# Editing a nanobody against ribonuclease VapC

The target is bacterial ribonuclease VapC: MIAADTSLLVAGFATWHEAHEVAHGLVRERPFVPAHVALETYSVLTRLPPPHRVPAKVAGDFVRRVIEGRILVPPDDVFDEVIRLAARRQISGGAIFDAFIALTVLRNGATLSTRDRRALRTYEAVGVRYELLDLG

The starting nanobody, numbered sequentially along its chain, is: QVQLQESGGGLVQAGGSLRLSCAASGSPISRYQVTWYRQAPGKQREWVATMNDKGVTIYASSVEGRFTLSRDNAKNTVYLQMNSLKPEDTAVYYCNLTDRYGQYWGQGTQVTVSS

The two are predicted to dock like this:
Amino acid sequence: MIAADTSLLVAGFATWHEAHEVAHGLVRERPFVPAHVALETYSVLTRLPPPHRVPAKVAGDFVRRVIEGRILVPPDDVFDEVIRLAARRQISGGAIFDAFIALTVLRNGATLSTRDRRALRTYEAVGVRYELLDLG
Amino acid sequence: QVQLQESGGGLVQAGGSLRLSCAASGSPISRYQVTWYRQAPGKQREWVATMNDKGVTIYASSVEGRFTLSRDNAKNTVYLQMNSLKPEDTAVYYCNLTDRYGQYWGQGTQVTVSS
Repeated sequence: MIAADTSLLVAGFATWHEAHEVAHGLVRERPFVPAHVALETYSVLTRLPPPHRVPAKVAGDFVRRVIEGRILVPPDDVFDEVIRLAARRQISGGAIFDAFIALTVLRNGATLSTRDRRALRTYEAVGVRYELLDLG
Repeated sequence: QVQLQESGGGLVQAGGSLRLSCAASGSPISRYQVTWYRQAPGKQREWVATMNDKGVTIYASSVEGRFTLSRDNAKNTVYLQMNSLKPEDTAVYYCNLTDRYGQYWGQGTQVTVSS
């Protein structure tokens, strides 16, 4: 059971991305999508600098397609857990969202596929099983 | 194919202790994320604790400080030490092993905590 983070979905959409072919191939295999990743992917795509900025409708259509039947829902208690874990392990700022993604994946018994080297410290602090895709 | 067997359940009075075992065969248990779940009659299955393949542990808030995961690679076994048991800990406890290919479940072991 494989889940994707935002780094993977963005590369799978963006035909100009250096890892596009590999990421697109993985997106076609229909990985699970943590709930927060769905919103974050939309945000990233619609905020890219020109000429790569994606129109809202196009980003929305893509996100709705990839999440169809593939959403990993955070369990009811994960918000309390992520805040307790973040405080205990000194996860701060925007890294708390990486922790939330990681806990959602872990609690669903999945493995997280990622290209985001910056998030790995947080993923390891949470203890989610992950695979780094370095094909580029 | 990995097989697993839970053991160590039983009847215990409130405040007591039990140690549950999840013994694996067919593959090293250290290759898996090991999760304990529990399910009381009429309730949804509840996550209890997880140990990843590197030994990092996380616990549900209801058990943190009372329950401890450990792993003995020589015996190919993960243990859940349960201290200061409460009647609300009464449930069937299930060991779950996860890798990138699938999930593997045991049959469960009953824990009953009397007041």

All structures and outcomes here are computed, not measured, and real binding may differ.

## R31W, V56T and R100N

Are R31W, V56T and R100N together bad news for binding?

Prediction: Yes, binding is expected to weaken. In the starting binder, the backbone of R31 in CDR1 hydrogen-bonds to target R129, and V56 in CDR2 rests on target G127. R100 in CDR3 forms a backbone hydrogen bond with target M1, lies against I2 and E131, and makes a salt bridge with E131. Asparagine cannot supply that charge, but the variant has no reliable modelled pose, and no single edit can be blamed.

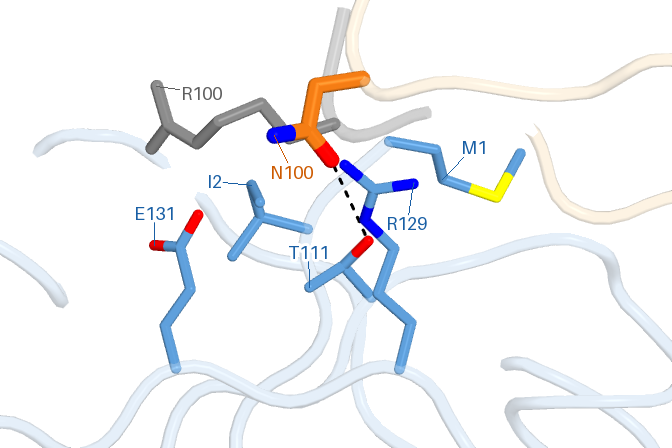
R100N is shown with the old side chain in gray, the new one in orange, and target M1, I2, T111, R129 and E131 in blue. Each close-up shows one of several predicted models, with close polar atoms joined by dashes; only those that persist from model to model count as bonds in the text.

## V56I

How does the V56I variant bind compared with the best design so far?

Prediction: It is expected to bind about as well. Isoleucine at this CDR2 position sits against target G127 just as valine does, so the extra carbon appears to be tolerated without adding much. The starting design stays.

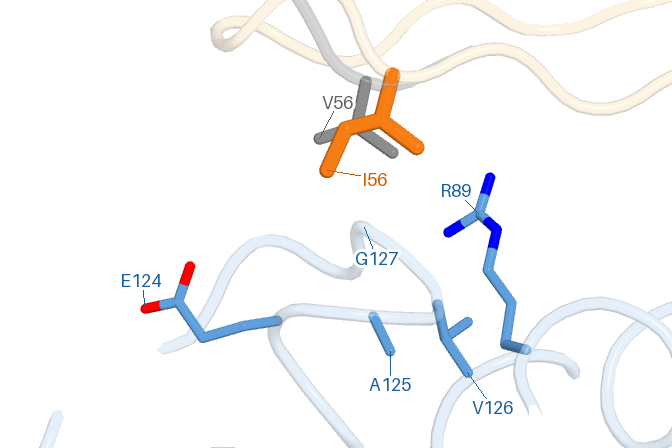
V56I is shown with target R89, E124, A125, V126 and G127.

## D53Y, T57A and R100N

Is the variant with D53Y, T57A and R100N a gain or a loss for binding?

Prediction: Seemingly a loss. In the binder's CDR2, D53 forms a salt bridge with target R129, and the T57 backbone hydrogen-bonds to target R89. D53Y and R100N remove the charged partners of target R129 and E131, which is a plausible cost. The model cannot place the variant with confidence, however, and the edits' effects cannot be separated.

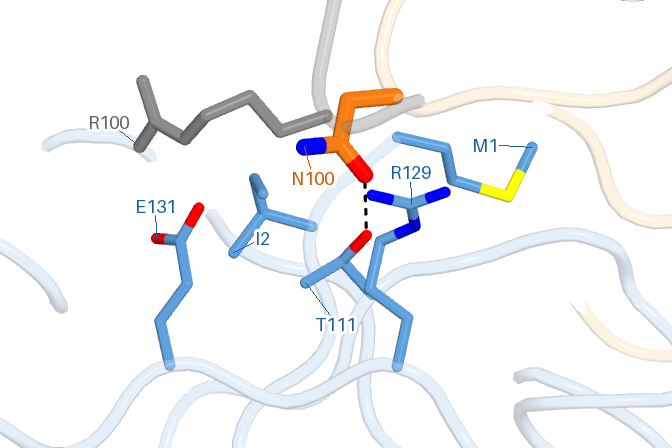
R100N is shown near target M1, I2 and E131.

## Q33G, R100E and Q103G

If you are deciding whether to order the variant with Q33G, R100E and Q103G, should you expect better or worse binding?

Prediction: Worse; computed binding drops. Binder Q33 in CDR1 only grazes target L106, G109 and R129, and Q103 in CDR3 only grazes target M1, N108 and G109. Glycines may loosen these loops, while R100E would put a negative charge beside target E131. Both ideas are inferences, since the variant's pose is uncertain.

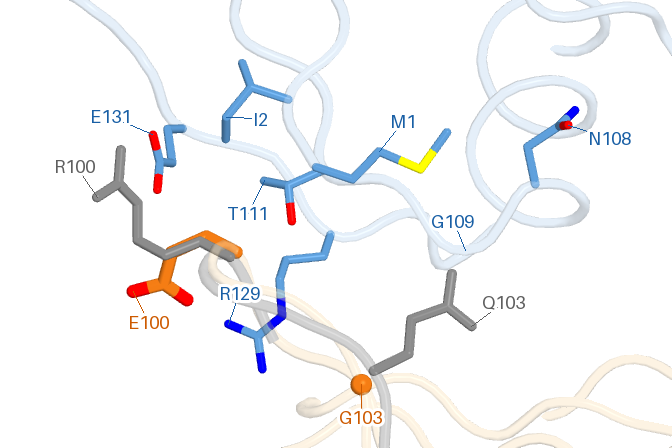
R100E and Q103G are laid onto the earlier design's pose, near target M1, N108, G109 and E131.

## R31L, T50S and R100K

Do R31L, T50S and R100K improve affinity for the target?

Prediction: No, modelled affinity drops. T50 in the binder's CDR2 leans on target L106, and serine has one methyl group fewer to offer. Leucine changes the side chain where the binder's backbone bonds to target R129. Lysine keeps the charge at position 100, but that does not protect this combination, which yields no dependable pose.

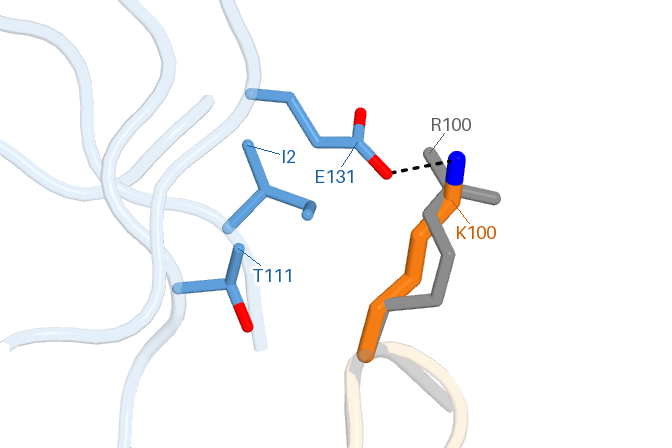
R100K is shown with target I2, T111 and E131.

## Y32P and D53N

Would Y32P and D53N hurt how the binder sticks to the target?

Prediction: Yes, they are predicted to hurt. Binder Y32 in CDR1 brushes target R129, the salt-bridge partner of binder D53. Asparagine keeps roughly the shape of aspartate without its charge, and proline may distort CDR1. Either could matter, and the new contacts are too uncertain to read.

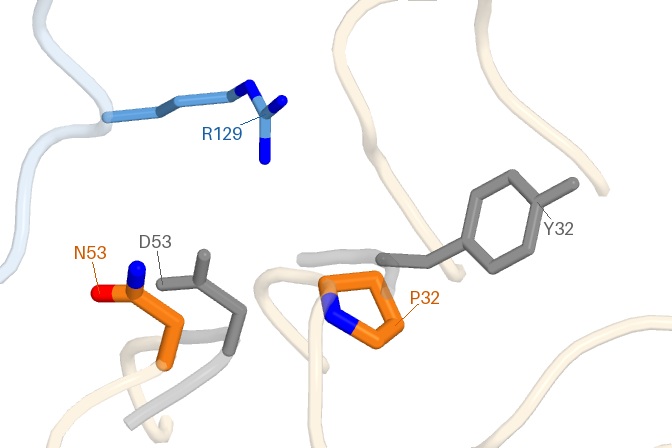
D53N and Y32P are shown with target R129.

## Q33W, Y59R and T98S

Do Q33W, Y59R and T98S spell bad news for binding?

Prediction: Yes, weaker binding is expected. Binder T98 in CDR3 rests against target G109, while Y59 in CDR2 has only slight contact with target E81 and R84. Tryptophan may be too bulky at position 33, arginine may be repelled by target R84, and serine offers G109 less surface. Without a trustworthy pose, these remain possibilities.

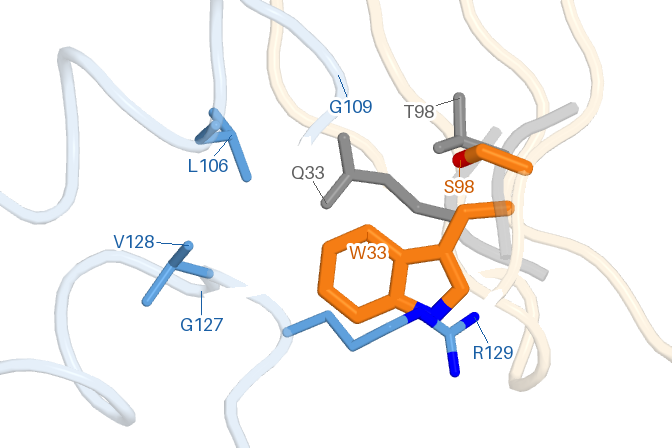
Q33W and T98S are shown with target L106, G109, G127, V128 and R129.

## Q33G, D53E and R100K

Do Q33G, D53E and R100K add up to a gain or a loss for binding?

Prediction: A loss, according to the model. Binder positions 53 and 100 keep their charges but change reach and shape, and position 33 loses its side chain. The salt bridges to target R129 and E131 may need precise geometry, although Q33G could equally be responsible. No clear pose emerges.

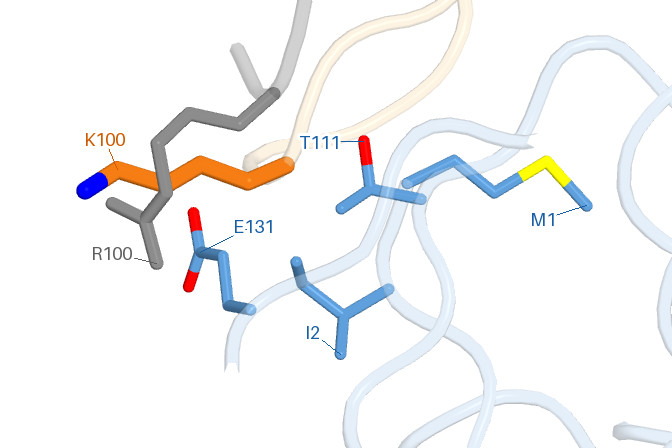
R100K is shown beside target M1, I2, T111 and E131.

## I58Q

Before ordering I58Q, would you expect it to bind better or worse than the best design so far?

Prediction: Worse; predicted binding falls. Binder I58 in CDR2 lies against target L106, whereas the glutamine variant cannot be placed reliably. A long, flexible side chain with a polar tip probably suits this leucine less well than a compact, branched one.

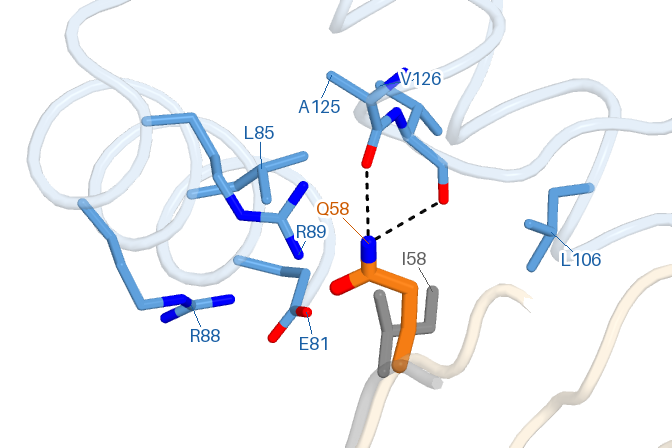
I58Q is shown with target L85, R89, L106 and V126.

## Y32R

Does Y32R improve the binder's affinity?

Prediction: No, computed affinity drops. Binder Y32 only skims target R129, yet replacing it leaves the pose in doubt. Arginine may repel R129, or the tyrosine ring may help hold CDR1 in shape. The starting design remains the best so far.

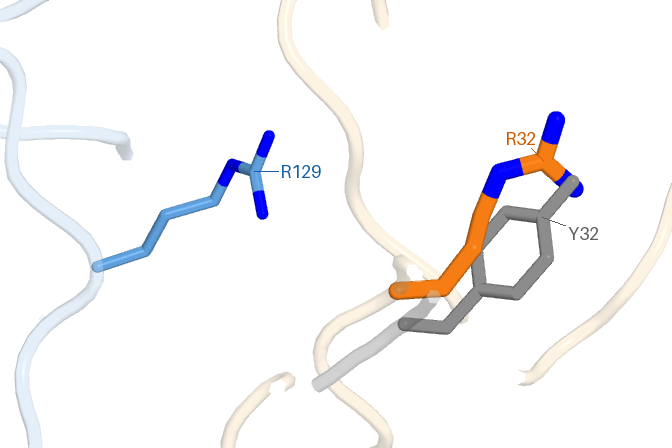
Y32R is shown with target R129.

## V56I and T98N

Would V56I with T98N hurt the binder's hold on the target?

Prediction: No, the pair is expected to help. Binder I56 still meets target G127, and N98 meets target G109 as threonine did. The new contacts lie elsewhere in CDR3: binder D99 gains a backbone-to-backbone hydrogen bond with target M1, and binder Q103 bonds to the backbone of target N108.

Because V56I alone makes little difference, T98N probably drives the gain, alone or with I56, perhaps by settling the loop. Both edits are carried forward.

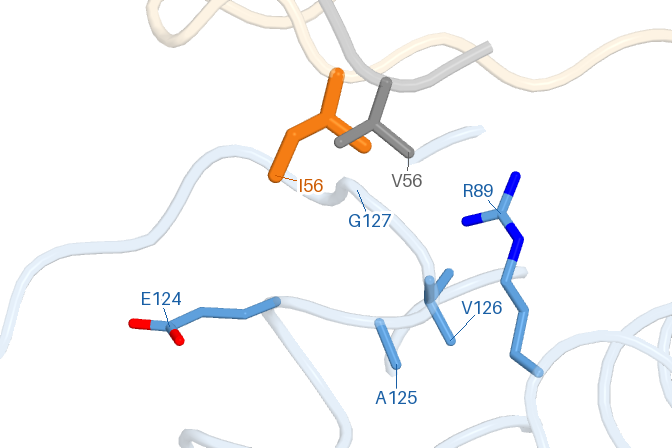
V56I is shown near target R89, V126 and G127.

## T50N

Is T50N bad news for binding?

Prediction: No, it is good news in the model. Binder position 50 touches target L106 before and after, so its own contact does not explain the gain. Elsewhere, binder K54 gains a salt bridge with target E124 and a hydrogen bond to target Y130, while binder Q103 loses its bond to target N108. This suggests a shift in how the loops sit. T50N is carried forward.

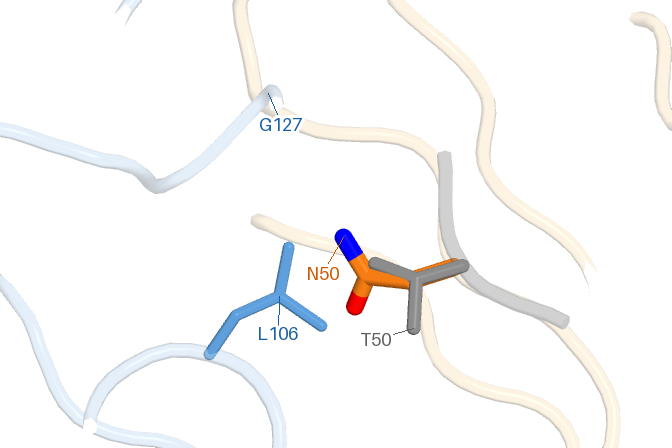
T50N is shown with target L106 and G127.

## Y32E, N50D and N52L

How does the variant with Y32E, N50D and N52L compare with the best design so far?

Prediction: It is expected to bind far more weakly. Binder N52 in CDR2 nestles against target G127 and hydrogen-bonds to its backbone, a bond that a leucine side chain cannot make. N50D would set a charge against hydrophobic target L106, and Y32E removes the ring near target R129. The pose is unresolved, and any of these edits may contribute.

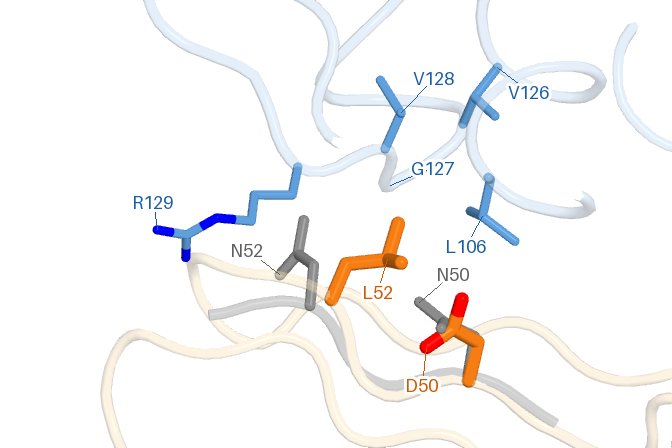
N52L and N50D are laid onto the earlier design's pose, near target L106, V126, G127 and R129.

## N50T, T57E and I58T

Is the variant with N50T, T57E and I58T a gain or a loss for binding?

Prediction: Seemingly a gain. All three edits lie in CDR2. Binder position 50 returns to threonine and stays against target L106. T57 by now hardly reaches target R89, whereas E57 bonds to it through the binder's backbone. T58 keeps isoleucine's contact with target L106, adds L85, and hydrogen-bonds to R89 and the V126 backbone.

Elsewhere, binder Y37 gains a bond to the backbone of target R107, and binder E64 and Q103 settle against target R88 and M1, respectively. Binder K54 loses its links to target E124 and Y130.

Unlike glutamine, threonine at position 58 keeps isoleucine's branching next to the backbone, and its hydroxyl may suit this partly polar patch. No variant isolates that effect, and all three edits are carried forward.

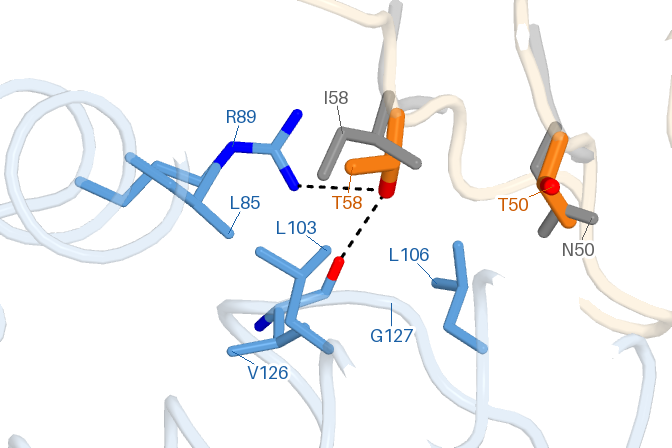
I58T and N50T are shown with target L85, R89, L106 and V126.

## N98L

If you ordered N98L, should it bind better or worse than the best design so far?

Prediction: Far worse; modelled binding drops sharply. Binder N98 sits against target G109, and the leucine variant has no credible pose. Threonine and asparagine both fit here, so the position seems to prefer a compact polar side chain to a bulkier hydrophobic one.

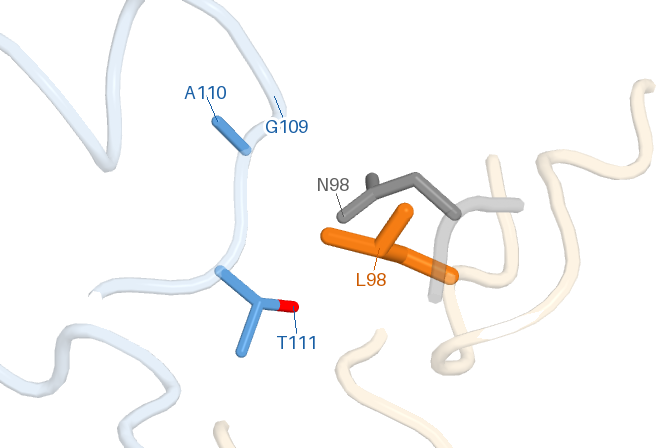
N98L is shown with target G109, A110 and T111.

## Q103N

Does Q103N improve affinity for the target?

Prediction: No, affinity is expected to drop. Binder Q103 now lies against target M1 and hydrogen-bonds to the backbones of target N108 and G109. Asparagine keeps no steady target contact, probably because it is one carbon shorter. Binder N98 gains a bond to the G109 backbone, but this apparently does not compensate.

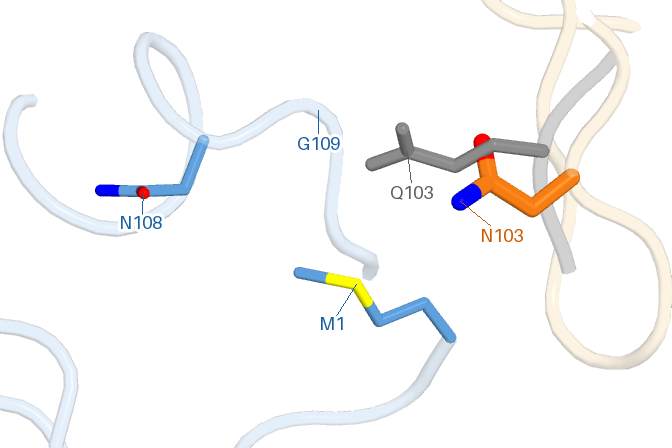
Q103N is shown with target M1, N108 and G109.

## N52D and Y101N

Would N52D and Y101N hurt how the binder sticks?

Prediction: Yes, they are predicted to hurt badly. Aspartate lacks the amide hydrogens that binder N52 can offer to the backbone of target G127. Binder Y101 in CDR3 makes only glancing contact with target M1, but it could support its loop. The variant's placement is uncertain, and neither edit is tested alone.

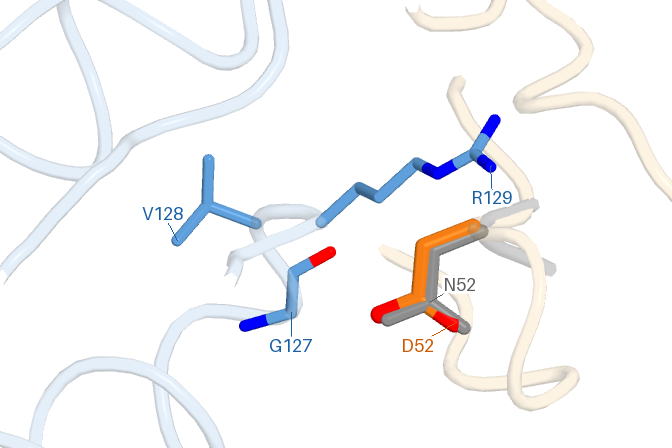
N52D is laid onto the earlier design's pose, beside target G127, V128 and R129.

## Q33L

Is Q33L bad news for binding?

Prediction: Yes, predicted binding is far weaker. Although marginal in the starting design, binder Q33 now hydrogen-bonds to the backbones of target A110 and R129. Leucine's side chain cannot make those bonds, which likely explains the loss, though the model offers no firm pose to confirm it.

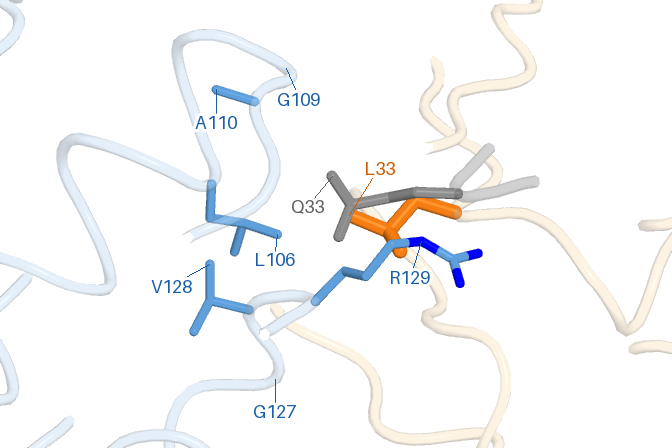
Q33L is shown with target L106, G109, A110 and R129.

## The overall best design

The best design carries V56I, T57E, I58T and T98N, and is predicted to bind far better than the start.

Its sequence is: QVQLQESGGGLVQAGGSLRLSCAASGSPISRYQVTWYRQAPGKQREWVATMNDKGIETYASSVEGRFTLSRDNAKNTVYLQMNSLKPEDTAVYYCNLNDRYGQYWGQGTQVTVSS

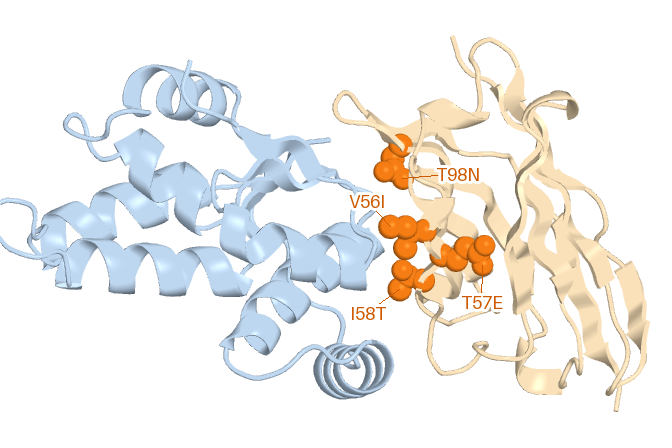
The final complex is shown with the target in pale blue, the binder in pale orange, and side chains that differ from the start as orange spheres.

## What this target wants from a binder

The predictions favor polar side chains that reach the target's exposed backbone. Binder Q33 bonds to target A110 and R129, N52 to target G127, Q103 to target N108 and G109, and framework Y37 to target R107.

Around target L106, they favor framework W47 with compact neighbors: threonine or asparagine at binder position 50, and a branched residue at 58, where threonine also makes hydrogen bonds. Valine or isoleucine at 56 covers target G127, and asparagine at 98 suits target G109.

The best design also pairs binder D53 with target R129, R100 with target E131, and E64 with target R88. Binder S61 bonds to target E81. The binder's own backbone holds target R129 at position 31, R89 at 57, and M1 at 99 and 100.

The predictions argue most clearly against leucine at binder position 33 or 98, and also against Y32R, I58Q and Q103N. Every variant that alters N52, D53 or R100 fares worse, so keeping them is prudent, although each is changed only alongside other edits.